# Designing a minibinder for a mycobacterial ANTAR domain-containing protein

The target is an ANTAR domain-containing protein from Mycobacteriaceae.

Target sequence: MISALTPSAEGCAAGVRALDRAEGILVGLRRCRVESAFDEIIGVSQQHVLPVLRVARALVELAEGRAPSDLDAAEVARRHWGDLLPATTTS

Starting binder: SDNVYEFIAYDGDKTYYFSFDSDDNELTITSDSGKEVRVKVKLEEDSSYTLDLDGDKMLVLYDADDNALVVRARSSRSTFVFRLPN

Modelled complex:
């Protein structure tokens, strides 16, 4: 079976949304190019041997100030990016 | 073979050809220049892979929630999604 692949603006896979959001967050926080944000997310994933999507989701949750859904990924995200974000819930 | 699924993706003036063999979960990506890379994808735990193809870095990942392969080239802002057969 042969099928054509087309990028989707809406209704795309949850993984695409997580990665795009995480990249956007880093661009905003670091004022860097999106390619640099892409590289950084992959690098953190490789350094800690965690799936890229779990790292991306953890960064999004950290930036939102939400309770983490994945404690291992949350610890990694906090280690790498916590200093860029204000502490919002601890006092 | 009956278990090979082929896809075409367009990214500006570039074309990528994808072939997924569902018997061994092997994705082949071929660029316009005819260069190709192959990766065996573990369809569990949102696995991810970084590949070099035609001078560009390619991220391939499996989205377990949607049972889909997601492919992103570092130089592209487009993301390609292949929903796998059930």
């Amino acid at each position: 079976m042969i099928s054509a692949l087309t990028p989707s603006a809406e209704g795309c896979a949850a993984g695409v949304r997580a990665l795009d959001r995480a990249e956007g967050i880093l661009v905003g926080l670091r004022r860097c190019r999106v390619e640099s944000a892409f590289d950084e997310i992959i690098g953190v994933s490789q350094q800690h041997v965690l799936p890229v999507l779990r790292v991306a989701r953890a960064l999004v949750e950290l930036a939102e100030g939400r309770a983490p859904s994945d404690l291992d990924a949350a610890e990694v995200a906090r280690r790498h990016w916590g200093d860029l974000l204000p502490a919002t819930t601890t006092s | 073979s009956d278990n090979v699924y082929e896809f075409i993706a367009y990214d500006g003036d570039k074309t990528y050809y994808f072939s997924f063999d569902s018997d061994d979960n092997e994705l082949t990506i071929t660029s316009d220049s005819g260069k190709e890379v192959r990766v065996k994808v573990k369809l569990e735990e949102d696995s991810s892979y970084t590949l070099d193809l035609d001078g560009d870095k390619m991220l391939v990942l499996y989205d377990a929630d949607d049972n889909a392969l997601v492919v992103r080239a570092r130089s592209s802002r487009s993301t390609f999604v292949f929903r796998l057969p059930n």

All structures and binding effects described here are predicted by computation, and none is measured.

## The binder's outer loops and first strand

We begin with D46->Y + T79->Y, both in binder loops. D46 lies against target P51 and L53 and forms a salt bridge with R57, while T79 touches target V16. With this pair adopted, the binder is predicted to bind about as before. Y46 keeps only L53, whereas Y79 adds contact with target L19 and a hydrogen bond to E23. Loss and gain may cancel, and the starting design stays.

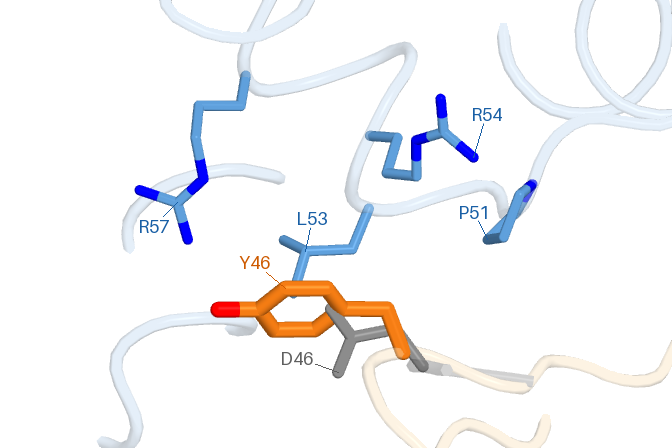
D46->Y near target P51, L53, R54 and R57, with the old side chain gray, the new one orange and target residues blue. Only one of the repeated predictions is pictured each time, with dashes for its possible hydrogen bonds; the discussion ignores those that don't recur across predictions.

Next is I8->V in binder strand 1, where I8 makes a backbone hydrogen bond with target L5. The mutant's predicted affinity seems about the same as that of the best design so far. V8 has no lasting target contact, and binder E6 and F7 let go of target S3, apparently at little cost. The substitution is not kept.

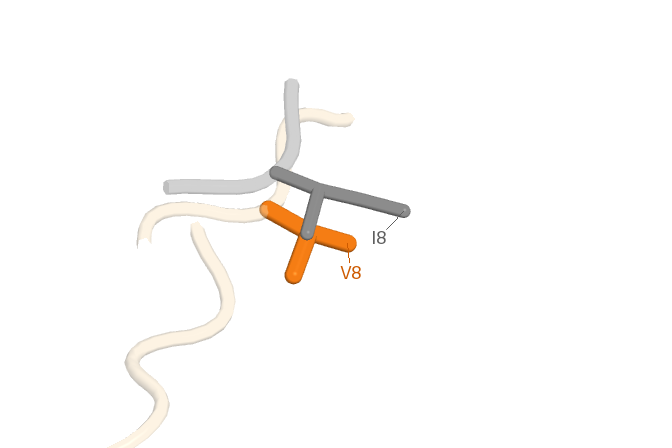
I8->V, with no target residue near enough to draw.

## The side facing the target's helices

L59->I + D63->L alters binder strand 6. L59 rests on target F38 and V52, and D63 touches target A13 and hydrogen-bonds to the backbone of A14 and G15. The pair appears to impair predicted binding and is dropped. The complex cannot be modelled reliably, so new contacts are unknown. Leucine cannot make aspartate's side-chain hydrogen bonds, and isoleucine branches closer to the backbone than leucine; either could matter.

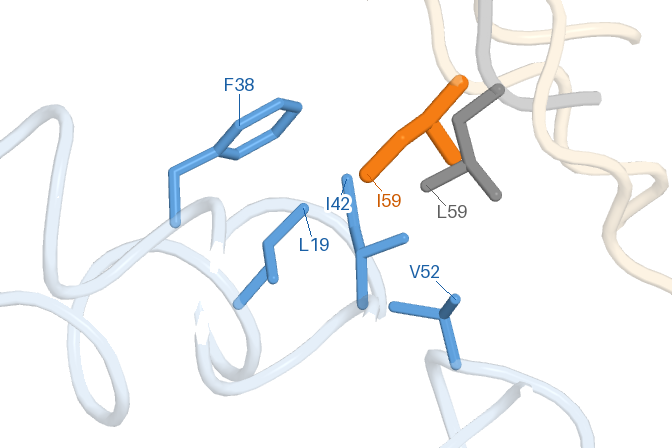
L59->I near target L19, F38, I42 and V52.

R74->I replaces a binder loop arginine that lies along target E35, F38 and D39, forming a salt bridge with D39. Introduced alone, it is a predicted setback for binding and is not retained. I74 reaches only F38. Arginine probably suits this spot because its long stem can lie against the ring while its positive tip meets an acid.

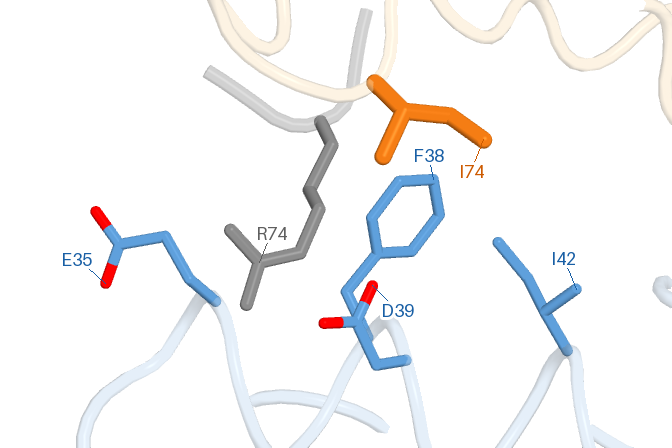
R74->I near target E35, F38, D39 and I42.

In V4->I + D63->Y, binder V4 in strand 1 only grazes target M1, while D63 holds the target backbone at A14 and G15. The pair likely disfavors complex formation in the prediction, so it is set aside. I4 makes no persistent contact, Y63 moves onto target C12 and L53, and the binder shifts position. Losing D63's hydrogen bonds is a plausible cause shared with the leucine mutant, though neither mutant isolates it.

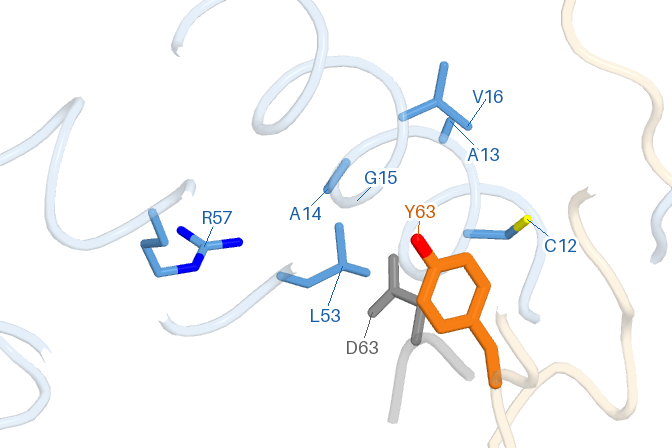
D63->Y near target C12, A13, A14, G15, V16, L53 and R57.

F7->Y + R74->F changes binder F7, which rests on target S3 and L5 from strand 1, and R74, the partner of target D39. Once these are introduced, the binder is predicted to bind far more loosely, and the pair is discarded. No dependable binding geometry emerges. Phenylalanine cannot form the salt bridge, but the added hydroxyl at position 7 may also contribute.

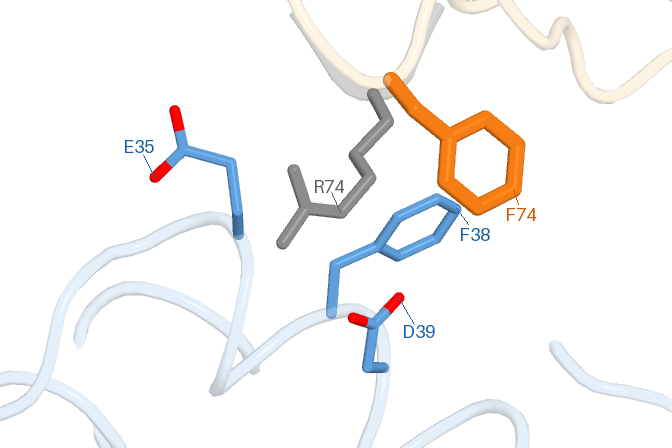
R74->F near target E35, F38 and D39.

R74->E + R83->V reverses the charge facing target E35 and D39 and replaces a binder strand 8 arginine that just brushes target G11. Predicted affinity seems lower than for the best design so far, which stands. E74 touches only target F38, V83 has no regular partner, and binder R72 leaves F38. A new salt bridge from binder R77 to target E23 does not make up for this. All the replacements at position 74 remove its positive charge, suggesting that this acidic patch favors one.

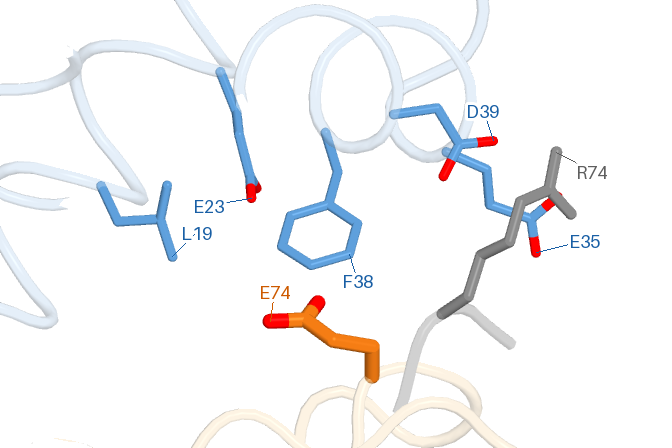
R74->E near target L19, E23, E35, F38 and D39.

## Contacts with the target's N-terminus and nonpolar patches

Y5->W enlarges a binder strand 1 ring that touches target M1. It appears to have little effect on predicted binding and is not carried forward. W5 still touches M1, while binder E6 loses its backbone bond to target S3 and binder F82 leaves target L5. The larger ring finds no new partner, which may explain the lack of gain.

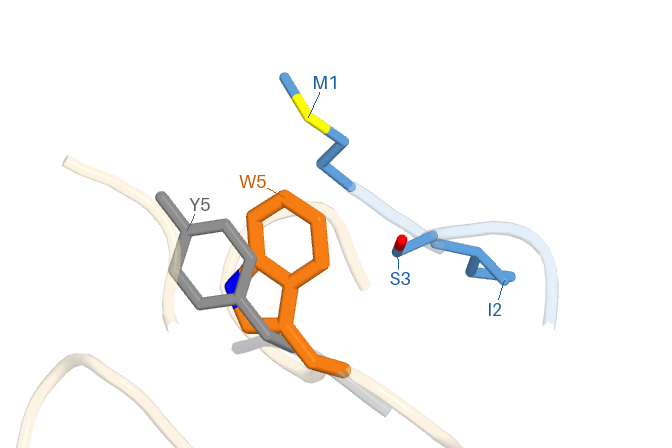
Y5->W near target M1, I2 and S3.

L59->M + D65->H changes the binder leucine on target F38 and V52, plus a loop aspartate with no stable target contact. In this binder, the pair is computed to be roughly neutral for binding, so the best design so far is unchanged. Flexible M59 also reaches target L19 and I42, H65 remains unengaged, and some contacts with target S3 and L5 lapse. The patch seems to accept methionine, but more contacts need not mean tighter predicted binding.

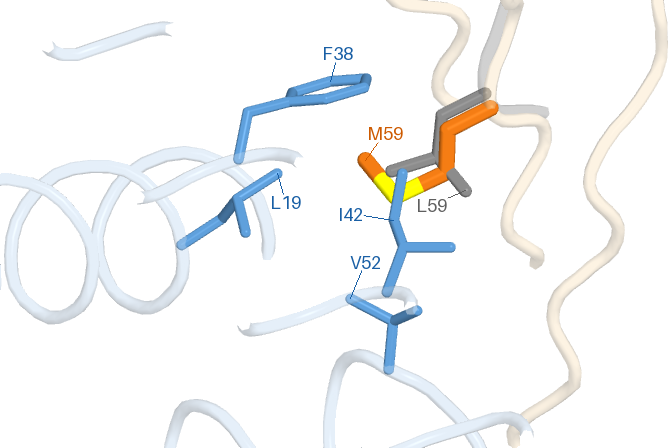
L59->M near target L19, F38, I42 and V52.

T79->V swaps a hydroxyl for a methyl in the binder loop touching target V16. It likely favors complex formation in the prediction, and the mutant becomes the best design so far. V79 still touches V16. The gains lie elsewhere: binder F7 meets target A4, binder L61 meets target V52, and binder D63 forms a salt bridge with target R57. A subtle change in how the binder sits may be responsible.

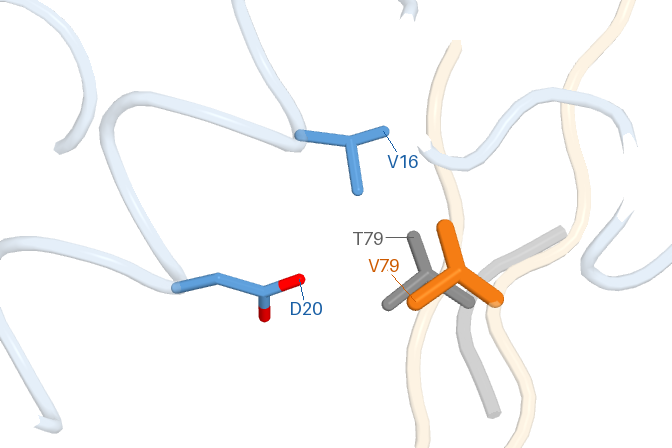
T79->V near target V16 and D20.

## The basic patch and the binder's sheet

With V79 in place, we try D46->V + R83->Y. Binder D46 now touches target P51 and forms salt bridges with R54 and R57, while binder R83 skims target E10 and A13. With these substitutions, the binder is expected to bind much more loosely, and they are not kept. V46 retains only P51, and Y83 scarcely reaches target C12. Salt bridges from binder D63 to target R57 and from binder K57 to target D39 also vanish. Lost charge pairing may contribute, but the earlier Y46 mutant tolerated losing the acid, and position 83 changes too.

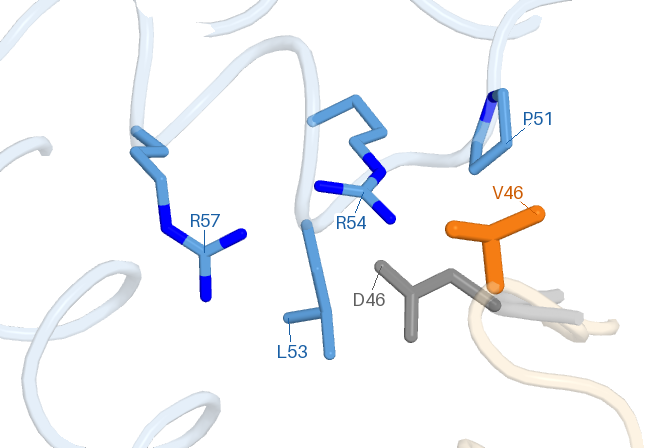
D46->V near target P51, L53, R54 and R57.

I8->V returns in the V79 background, where binder I8 only lightly touches target L5. Seemingly, predicted affinity is now lower than for the best design so far, so I8 stays. V8 again lacks a lasting contact, and binder F7 loses target A4. That contact arrived with V79, which may be why a previously neutral substitution now has a cost.

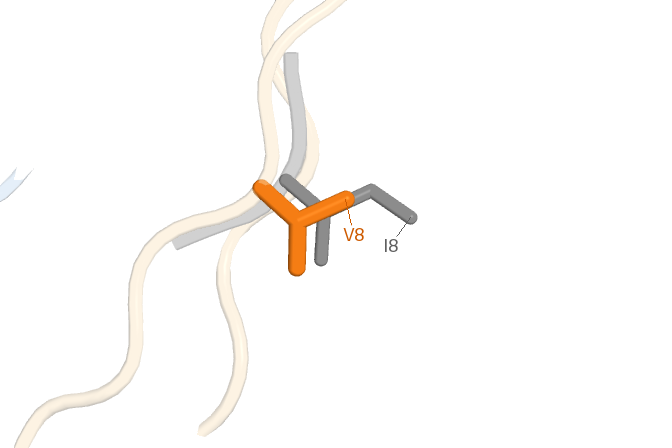
I8->V in the V79 design, with no target residue within drawing range.

F18->W + L61->V involves binder F18 in strand 2, which has no consistent target contact, and L61 in strand 6, which rests on target V52. The pair appears to weaken modelled binding and is dropped. W18 reaches target L5, V61 touches target L53 instead, and the binder shifts, with its S48 losing both packing and a hydrogen bond to target V52. Either the larger ring or the shorter side chain could unseat it.

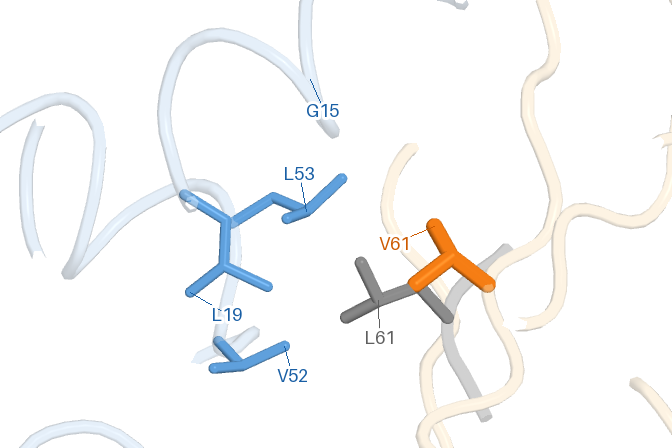
L61->V near target G15, L19, V52 and L53.

F7->A removes the binder ring lying across target S3, A4 and L5. Introduced into this binder, it is a large predicted setback, and F7 remains. A7 touches only L5. Strand 1 gains backbone hydrogen bonds, but binder S48 and L61 lose their packing on target V52, and binder D63 loses its bond to target G15. The ring probably helps position the whole binder.

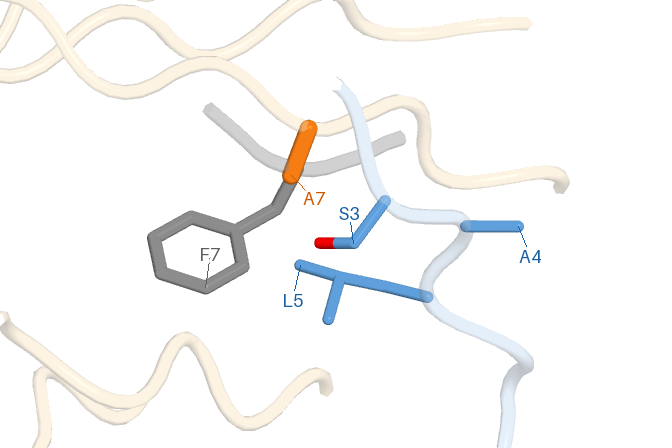
F7->A near target S3, A4 and L5.

## Binder strands 7 and 8 and the loop between

R72->S shortens a binder strand 7 residue that forms a salt bridge with target E23 and leans on F38. It is predicted to strongly disfavor complex formation and is not adopted. The mutant cannot be placed on the target with confidence. Serine has neither arginine's charge nor its reach, so both interactions are presumably lost.

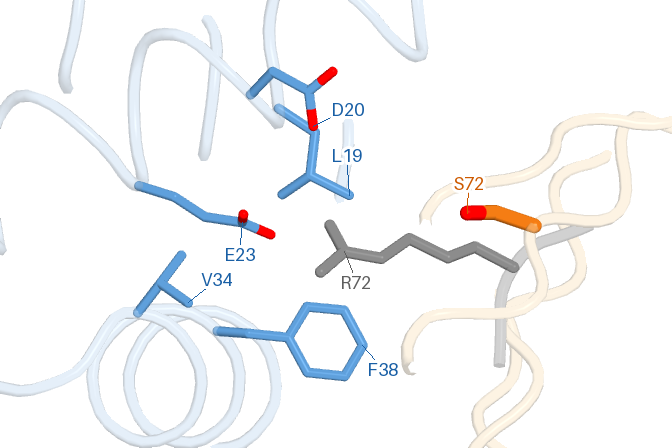
R72->S near target L19, D20, E23, V34 and F38.

V79->S + F80->L changes the binder loop residue on target V16 and its strand 8 neighbor on target P7. Once the pair is adopted, the binder is predicted to bind more tightly, and it becomes the best design so far. S79 and L80 keep the same partners, while binder F7 loses target A4 and binder D46 loses its salt bridge to target R54. These contacts do not explain the gain, and neither substitution can be credited alone. Polar serine's presence does suggest that position 79 need not be hydrophobic.

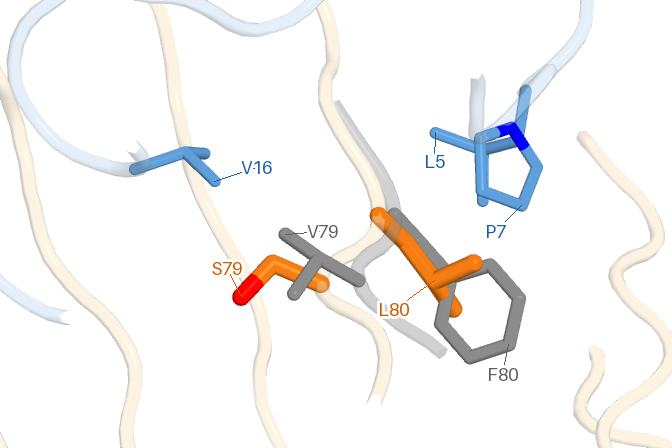
V79->S + F80->L near target L5, P7 and V16.

## The complete interface

The best design overall carries T79->S + F80->L relative to the start. It is predicted to bind far better than the starting binder, and its interface is modelled with confidence.

Final binder: SDNVYEFIAYDGDKTYYFSFDSDDNELTITSDSGKEVRVKVKLEEDSSYTLDLDGDKMLVLYDADDNALVVRARSSRSSLVFRLPN

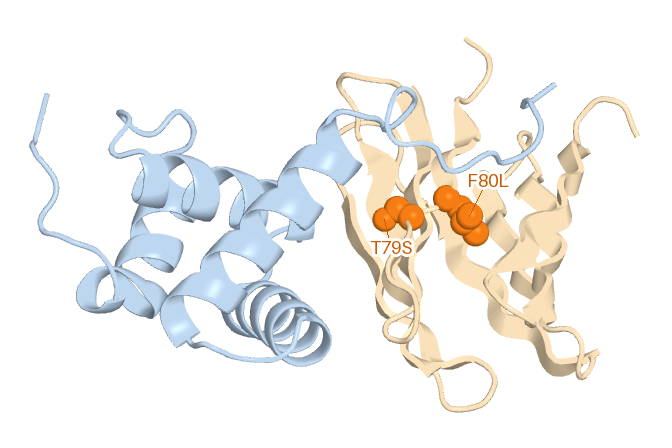
The final complex, with the target pale blue, the binder pale orange and side chains that differ from the start as orange spheres.

The predictions favor long, positive side chains at binder positions 72 and 74, where arginines lie on target F38 and pair with D20 and E23, and with D39, respectively. They also favor phenylalanine at binder position 7, against target L5. Single substitutions support all three choices and argue against short or uncharged replacements for the arginines, or stripping away the ring. Isoleucine is the safer choice at position 8.

Paired substitutions give less certain support to binder D63, which bonds to the target backbone at G15 and joins binder D46 and D65 around target R57. The predictions lean toward keeping D46 and D63 acidic, leucine at 61, and leucine or methionine at 59 over target F38, I42 and V52. Near target V16 and P7, they favor compact residues: valine at binder position 79, or better, serine there with leucine at 80. Avoid adding bulk merely to gain contacts, since no mutant introducing a larger aromatic side chain improves predicted binding.